Mutating a nanobody against a Photobacterium leucine-rich repeat protein

The target is a leucine-rich repeat protein from Photobacterium, possibly a single domain of it: MLRASFLITPLFFTCLHAYAGTDGFVYSKNPDGSENKNIIVDYIGKKKQVIIPNSVTKIGEGAFLGNDLTSITIPNSVTNIGGYAFSKNNLT

The starting binder is a nanobody of 116 residues, numbered sequentially along the chain: EVQLVESGGGLVQAGGSLRLSCAASGSTVNSYGMGWYRQAPGKQRVVVASIFDSGLTIYSNSVKGRFTISRDNAKNTVYLQMNSLKPEDTAVYYCWLQDRSSRDYWGQGTQVTVSS

The site lies mainly along target residues 69 to 89, a short strand (S71 to I74) and its flanking loops. The binder's CDR2 lies against the strand and target F86, its framework meets target T73 to I81, and CDR1 and CDR3 approach target Y84. All structures and binding effects here come from computation, not experiment. Each variant is compared with the template, the best design so far, and mutations always refer to the binder.

We begin with Y32R+S102Y. In CDR1, Y32 packs against target Y84 and S87 and hydrogen-bonds to the backbone of F86 and S87, while S102 in CDR3 only grazes target G83 and Y84. The pair is predicted to impair binding severely. No reliable pose emerges, and the effects of the two mutations cannot yet be separated.

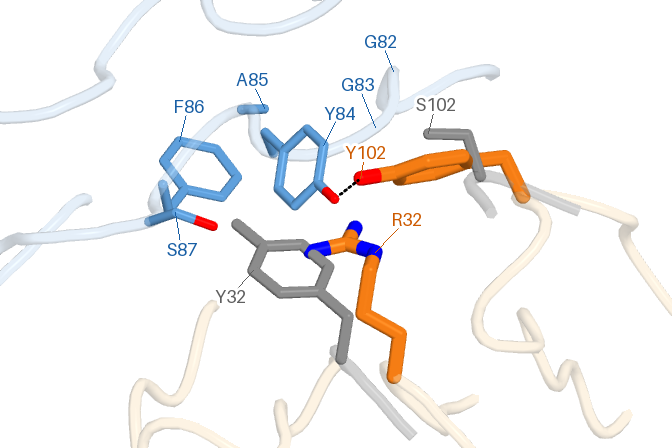
Y32R+S102Y near target G83, Y84, F86 and S87, with old side chains in gray, new ones in orange and target residues in blue. In every panel, a dashed line is a polar contact in that particular model; the text goes by what most predictions agree on, which may be fewer bonds.

Y32M replaces the same tyrosine, with its packing and hydrogen bonds, by a flexible nonpolar chain. Predicted binding is essentially unchanged, and the template stays. Methionine keeps only the contact with target Y84, which suggests that the tyrosine's hydrogen bonds are dispensable.

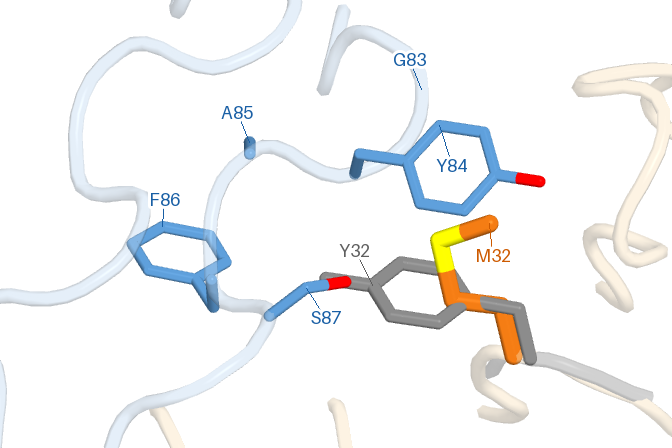
Y32M beside target Y84, F86 and S87.

Y32F+S102I removes the hydroxyl from the ring on target Y84 and S87 and puts a branched chain where serine skims target G83. This is predicted to diminish binding sharply. The complex cannot be modelled with confidence, so contacts offer no explanation.

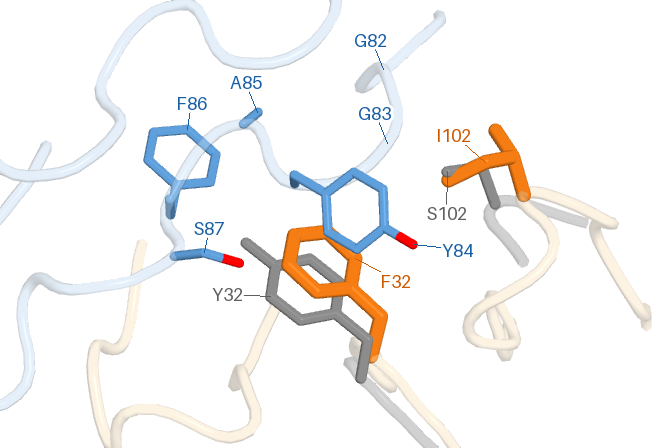
Y32F+S102I with target G83, Y84, F86 and S87.

Y32F alone takes away just the hydroxyl of the tyrosine that bonds to the target backbone. It is predicted to impair binding, though less than the pair, implying that S102I added to that loss. Phenylalanine still packs on target Y84 and S87 without the hydrogen bonds. Since methionine also lacks them, their loss cannot be the whole reason; perhaps a rigid ring fits poorly without them.

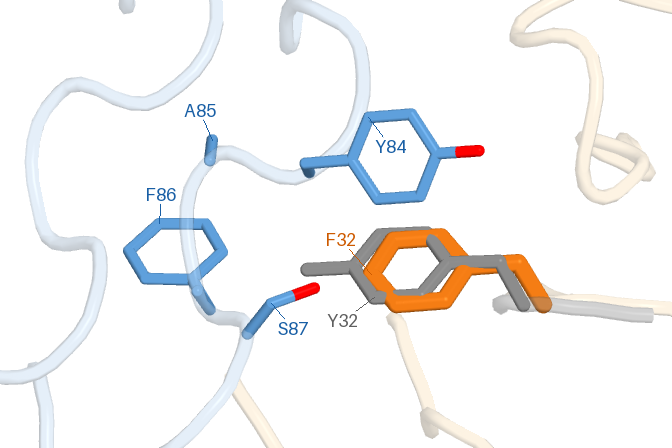
Y32F next to target Y84, F86 and S87.

S102L enlarges the serine that brushes target G83 and Y84. The mutation is predicted to diminish binding. Leucine packs on both residues and binder S62 gains a hydrogen bond to target N76, but binder Q98 loses its bond to the target I81 backbone and binder V46 leaves target S77. The added bulk seems to displace useful contacts.

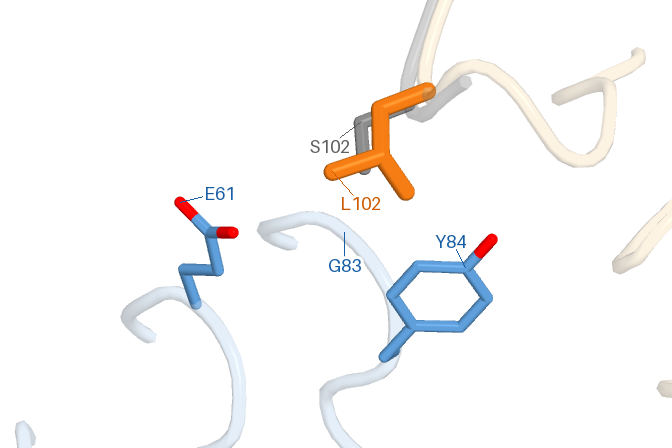
S102L near target E61, G83 and Y84.

In CDR2, L56Y changes a leucine that rests on target T70 and F86. Here the modelled effect is to impair binding. Tyrosine bonds to the target I72 backbone and packs on I72, L91 and T92 instead. The framework gains some contacts, but binder V47 loses target I81 and binder Y32 loses its packing on target S87. The larger ring may shift the binder out of its better fit.

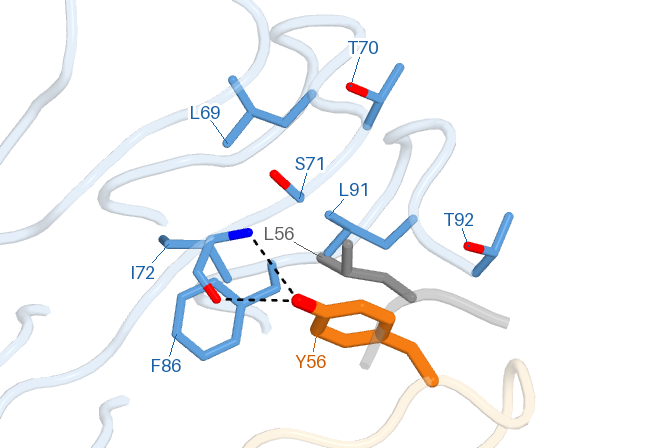
L56Y among target T70, I72, F86, L91 and T92.

L56W+S102N puts tryptophan in place of the leucine on target T70 and F86, and asparagine in place of the serine near target G83. Together they are predicted to diminish binding greatly. No dependable pose is found; both side chains grow, and either could be responsible.

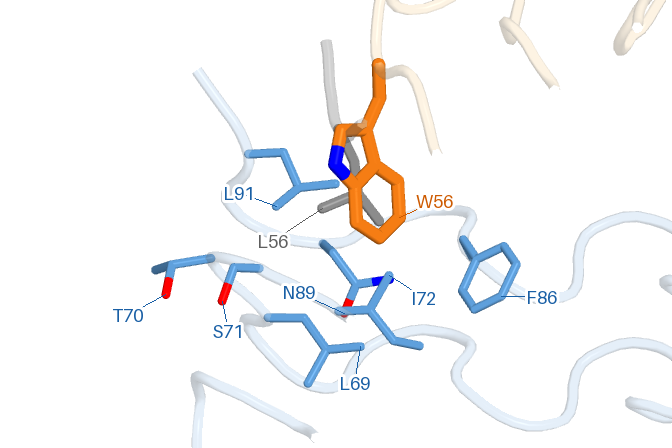
L56W with target T70, I72, F86 and L91.

Y32R by itself brings a positive charge to where tyrosine meets target Y84, F86 and S87. It is predicted to impair binding. Arginine retains only the packing on target Y84, just as methionine does, so the difference may lie in a charge that finds no partner.

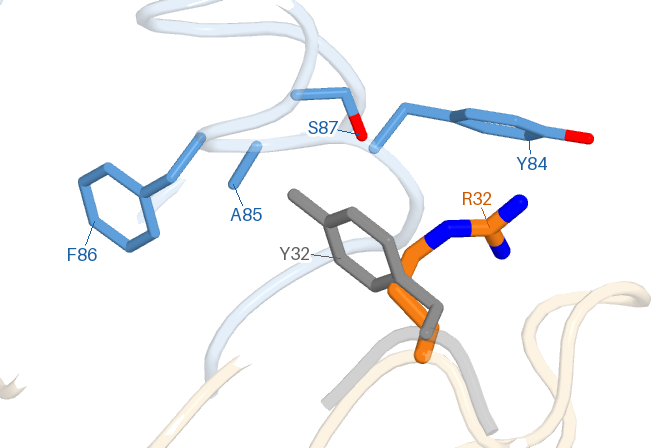
Y32R beside target Y84, F86 and S87.

S102Y by itself swaps the serine at the edge of target G83 and Y84 for an aromatic ring. The change is predicted to impair binding drastically, leaving no trustworthy pose. It could therefore account for the result of Y32R+S102Y, and it suggests that position 102 has little room.

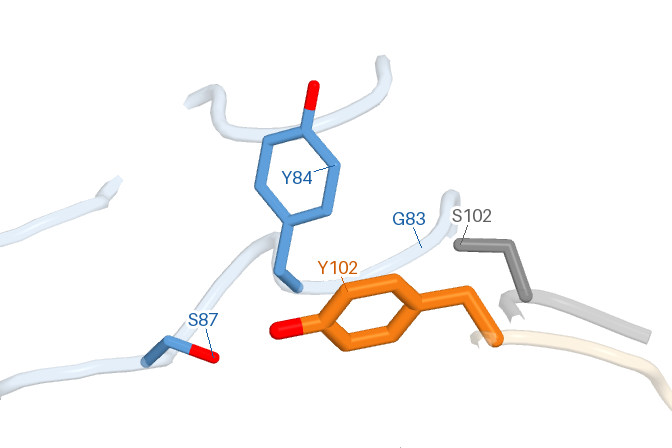
S102Y near target G83, Y84 and S87.

F52E+L56E makes two CDR2 residues acidic: F52, which packs on target F86, and L56, which packs on target T70 and F86. The combination is predicted to diminish binding. E52 now packs on and hydrogen-bonds to target S87, and E56 does likewise with target N89. Neither touches F86, and the polar contacts probably fail to repay the uncovering of that nonpolar ring.

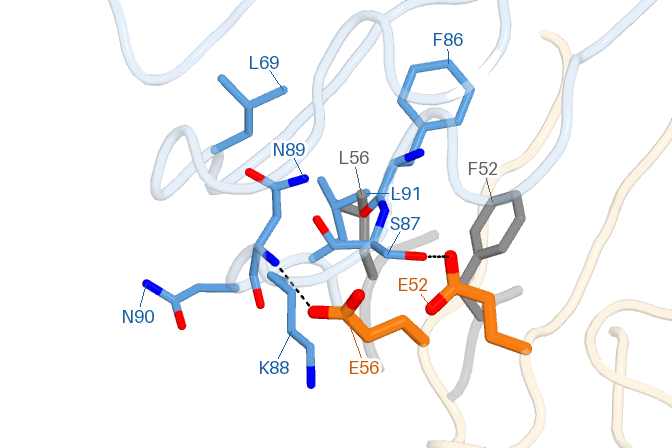
F52E+L56E around target F86, S87, K88 and N89.

F52H exchanges the phenylalanine on target F86 for a smaller, more polar ring. This is predicted to improve binding, and the variant becomes the template. Histidine still packs on F86, while binder D53 gains packing and a hydrogen bond with target S87, and binder S54 bonds to the target N89 backbone. Binder Y32 gives up target S87, and binder R100 its bond to target Y84. The smaller ring may let CDR2 settle closer.

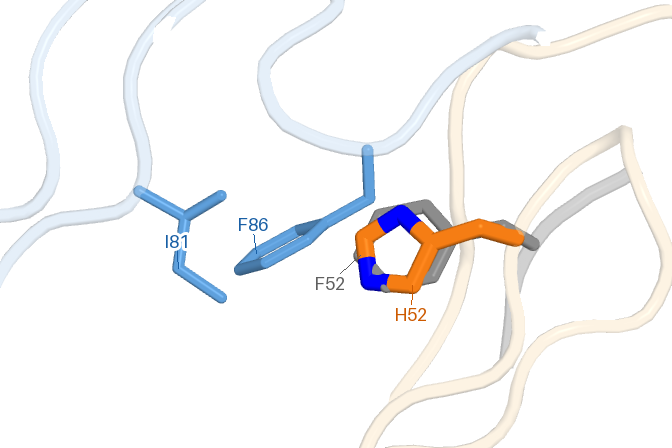
F52H with target I81 and F86.

S102A, on this new template, trims the serine that lightly touches target G83 and Y84. It is predicted to leave binding about the same and is not kept. Alanine just grazes G83, so small size seems to matter more here than the hydroxyl.

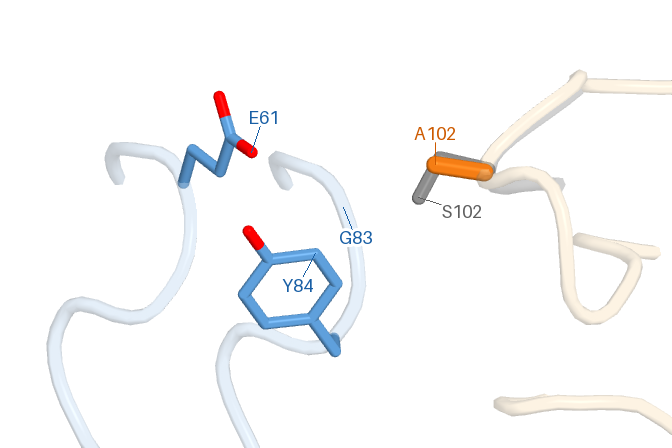
S102A near target E61, G83 and Y84.

I58V shortens a CDR2 residue that packs into the nonpolar patch of target I72, I74 and F86. It is predicted to boost binding and is carried forward with H52. Valine reaches the same residues, and binder L56 adds packing on target N89. Shedding one carbon plausibly allows a snugger fit.

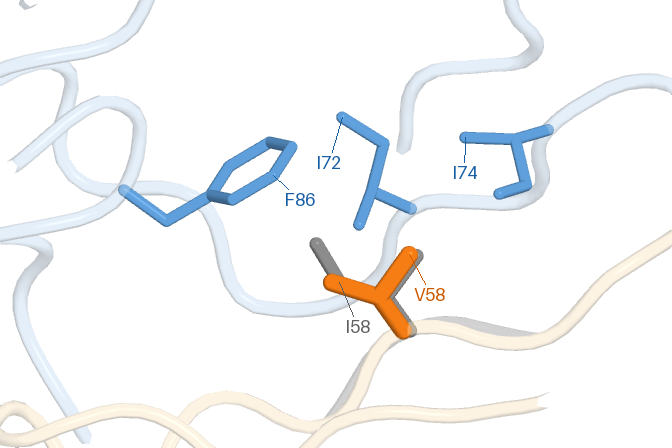
I58V against target I72, I74 and F86.

S54N+V58F enlarges both the serine now resting on target N89 and the valine on target I72, I74 and F86. This is predicted to impair binding heavily, and the pose becomes uncertain. Crowding at 58 would agree with valine's advantage over isoleucine, but N54 may also contribute.

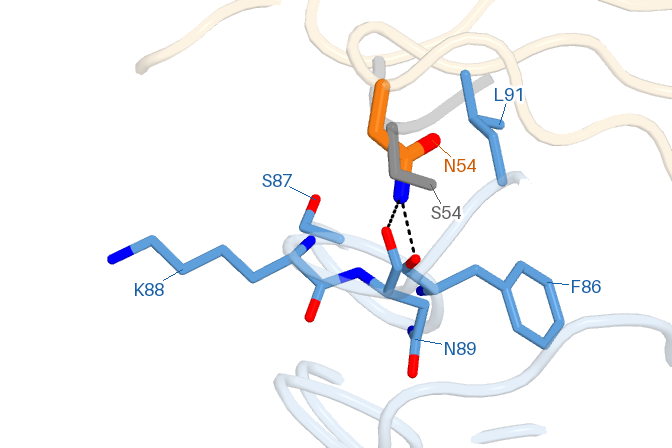
S54N beside target F86, S87, K88 and N89.

D53K+V58Q reverses the charge of the aspartate bonded to target S87 and makes the valine on target I72, I74 and F86 polar. The pair is predicted to diminish binding steeply, again without a credible pose. Lysine near target K88 and an amide on a greasy patch are both plausible causes.

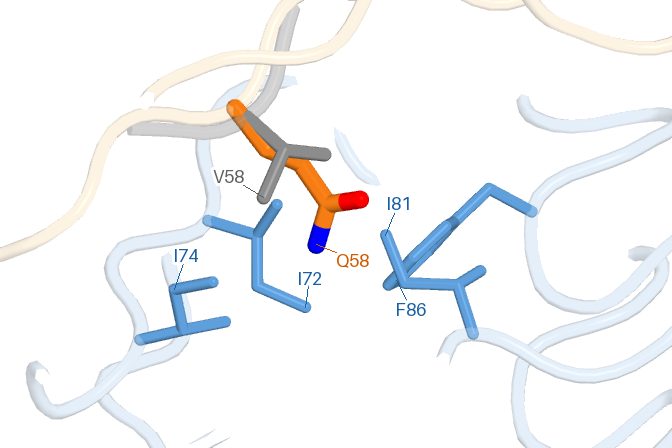
V58Q, overlaid on the template's pose, with target I72, I74, I81 and F86.

Q98G removes a CDR3 side chain that, in this template, hydrogen-bonds to the backbone of target I81 and Y84 and packs on G83. It is predicted to impair binding severely. Glycine makes no lasting contact, and binder W96 and V46 lose target I81 and S77 respectively, although binder R100 engages target Y84. The glutamine probably anchors CDR3, and glycine may also loosen the loop.

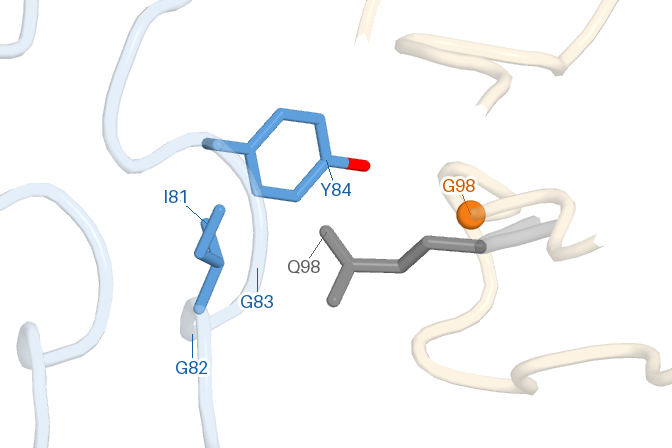
Q98G next to target I81, G82, G83 and Y84.

Y32F returns in a template where the tyrosine packs only on target Y84. This time it is predicted to diminish binding greatly, with no convincing pose. The contacts do not explain why, but the same mutation can evidently cost different amounts in different backgrounds.

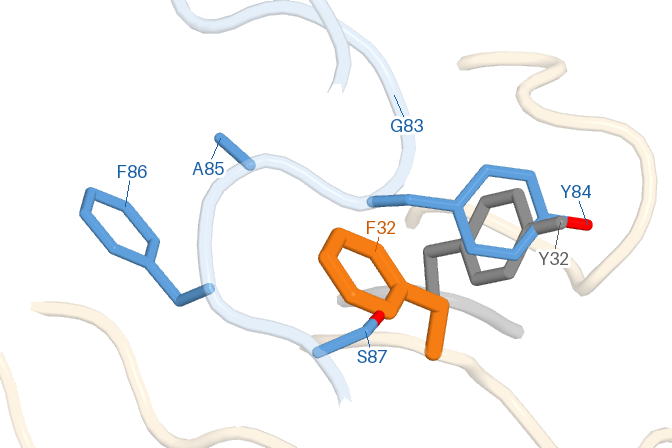
Y32F with target G83, Y84, F86 and S87.

Y32T+S54G shrinks the tyrosine on target Y84 and the serine on target N89. The double mutation is predicted to improve binding and becomes the template. Threonine still packs on Y84, while glycine has no stable target contact. Binder R100 regains its backbone bond to target Y84, and binder Q98 lets go of target G83 and Y84 but holds I81. Smaller residues may help the loops settle, though neither mutation can be credited alone.

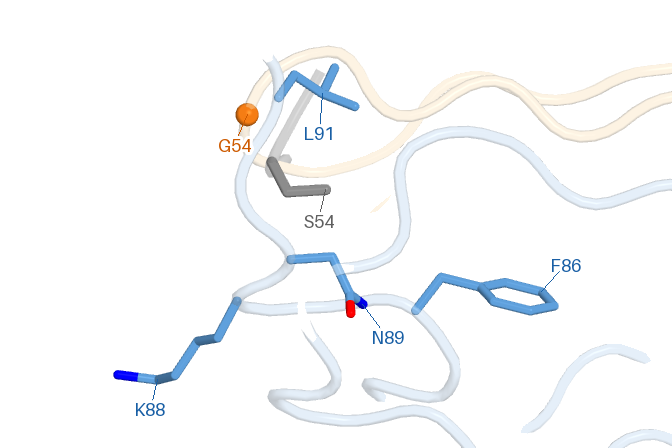
S54G near target F86, K88, N89 and L91.

D53T+R100V alters the aspartate bonded to target S87 and the arginine that packs on target Y84 and bonds to it through its own backbone. The variant is predicted to impair binding and is set aside. T53 merely brushes target K88 and N89, while V100 keeps the backbone bond without the packing. Either loss could explain the result.

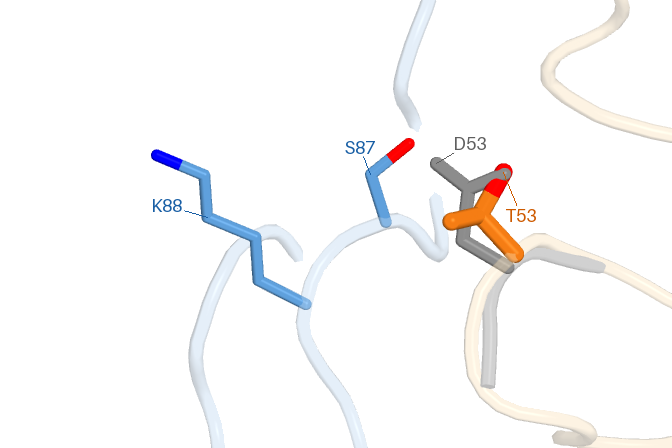
D53T beside target S87 and K88.

The best design overall carries Y32T+F52H+S54G+I58V. It has a confidently modelled interface and is predicted to bind far better than the start: EVQLVESGGGLVQAGGSLRLSCAASGSTVNSTGMGWYRQAPGKQRVVVASIHDGGLTVYSNSVKGRFTISRDNAKNTVYLQMNSLKPEDTAVYYCWLQDRSSRDYWGQGTQVTVSS

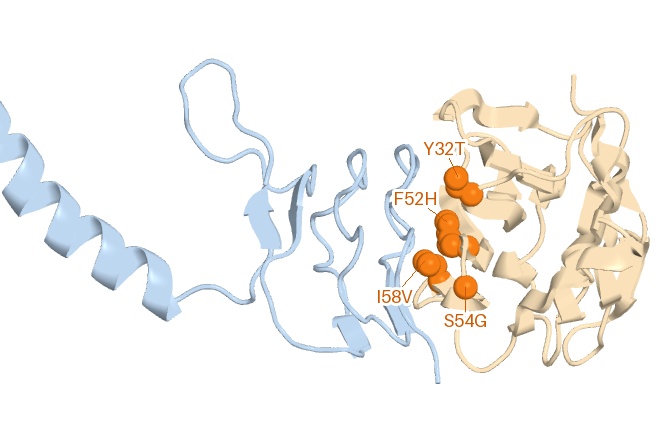
The final complex, with the target in pale blue, the binder in pale orange and side chains that differ from the start as orange spheres.

For this target, the predictions favor compact side chains over the nonpolar patch of I72, I74 and F86: valine at binder position 58, leucine at 56 and histidine at 52. They favor keeping binder Q98 bonded to the target I81 backbone and, less certainly, binder D53 on target S87 and binder R100 on target Y84. Binder T32, which packs on target Y84, is supported only together with G54, and position 102 does best as serine or alanine.

The modelled interface also rests on backbone hydrogen bonds from binder V47 to target V78, Y59 to target I72 and I74, and N61 to target I74. Binder Q44, K64 and W96 contact target T79, T73 and I81 respectively. None of these binder positions was varied.

The predictions argue against bulk at binder position 102, tyrosine at 56, phenylalanine or arginine at 32, and glycine at 98. On the evidence of paired mutations alone, they also disfavor acids at 52 and 56 and large or polar residues at 58. Filling more space or adding new contacts does not by itself improve predicted binding here, whereas every accepted mutation makes a side chain smaller.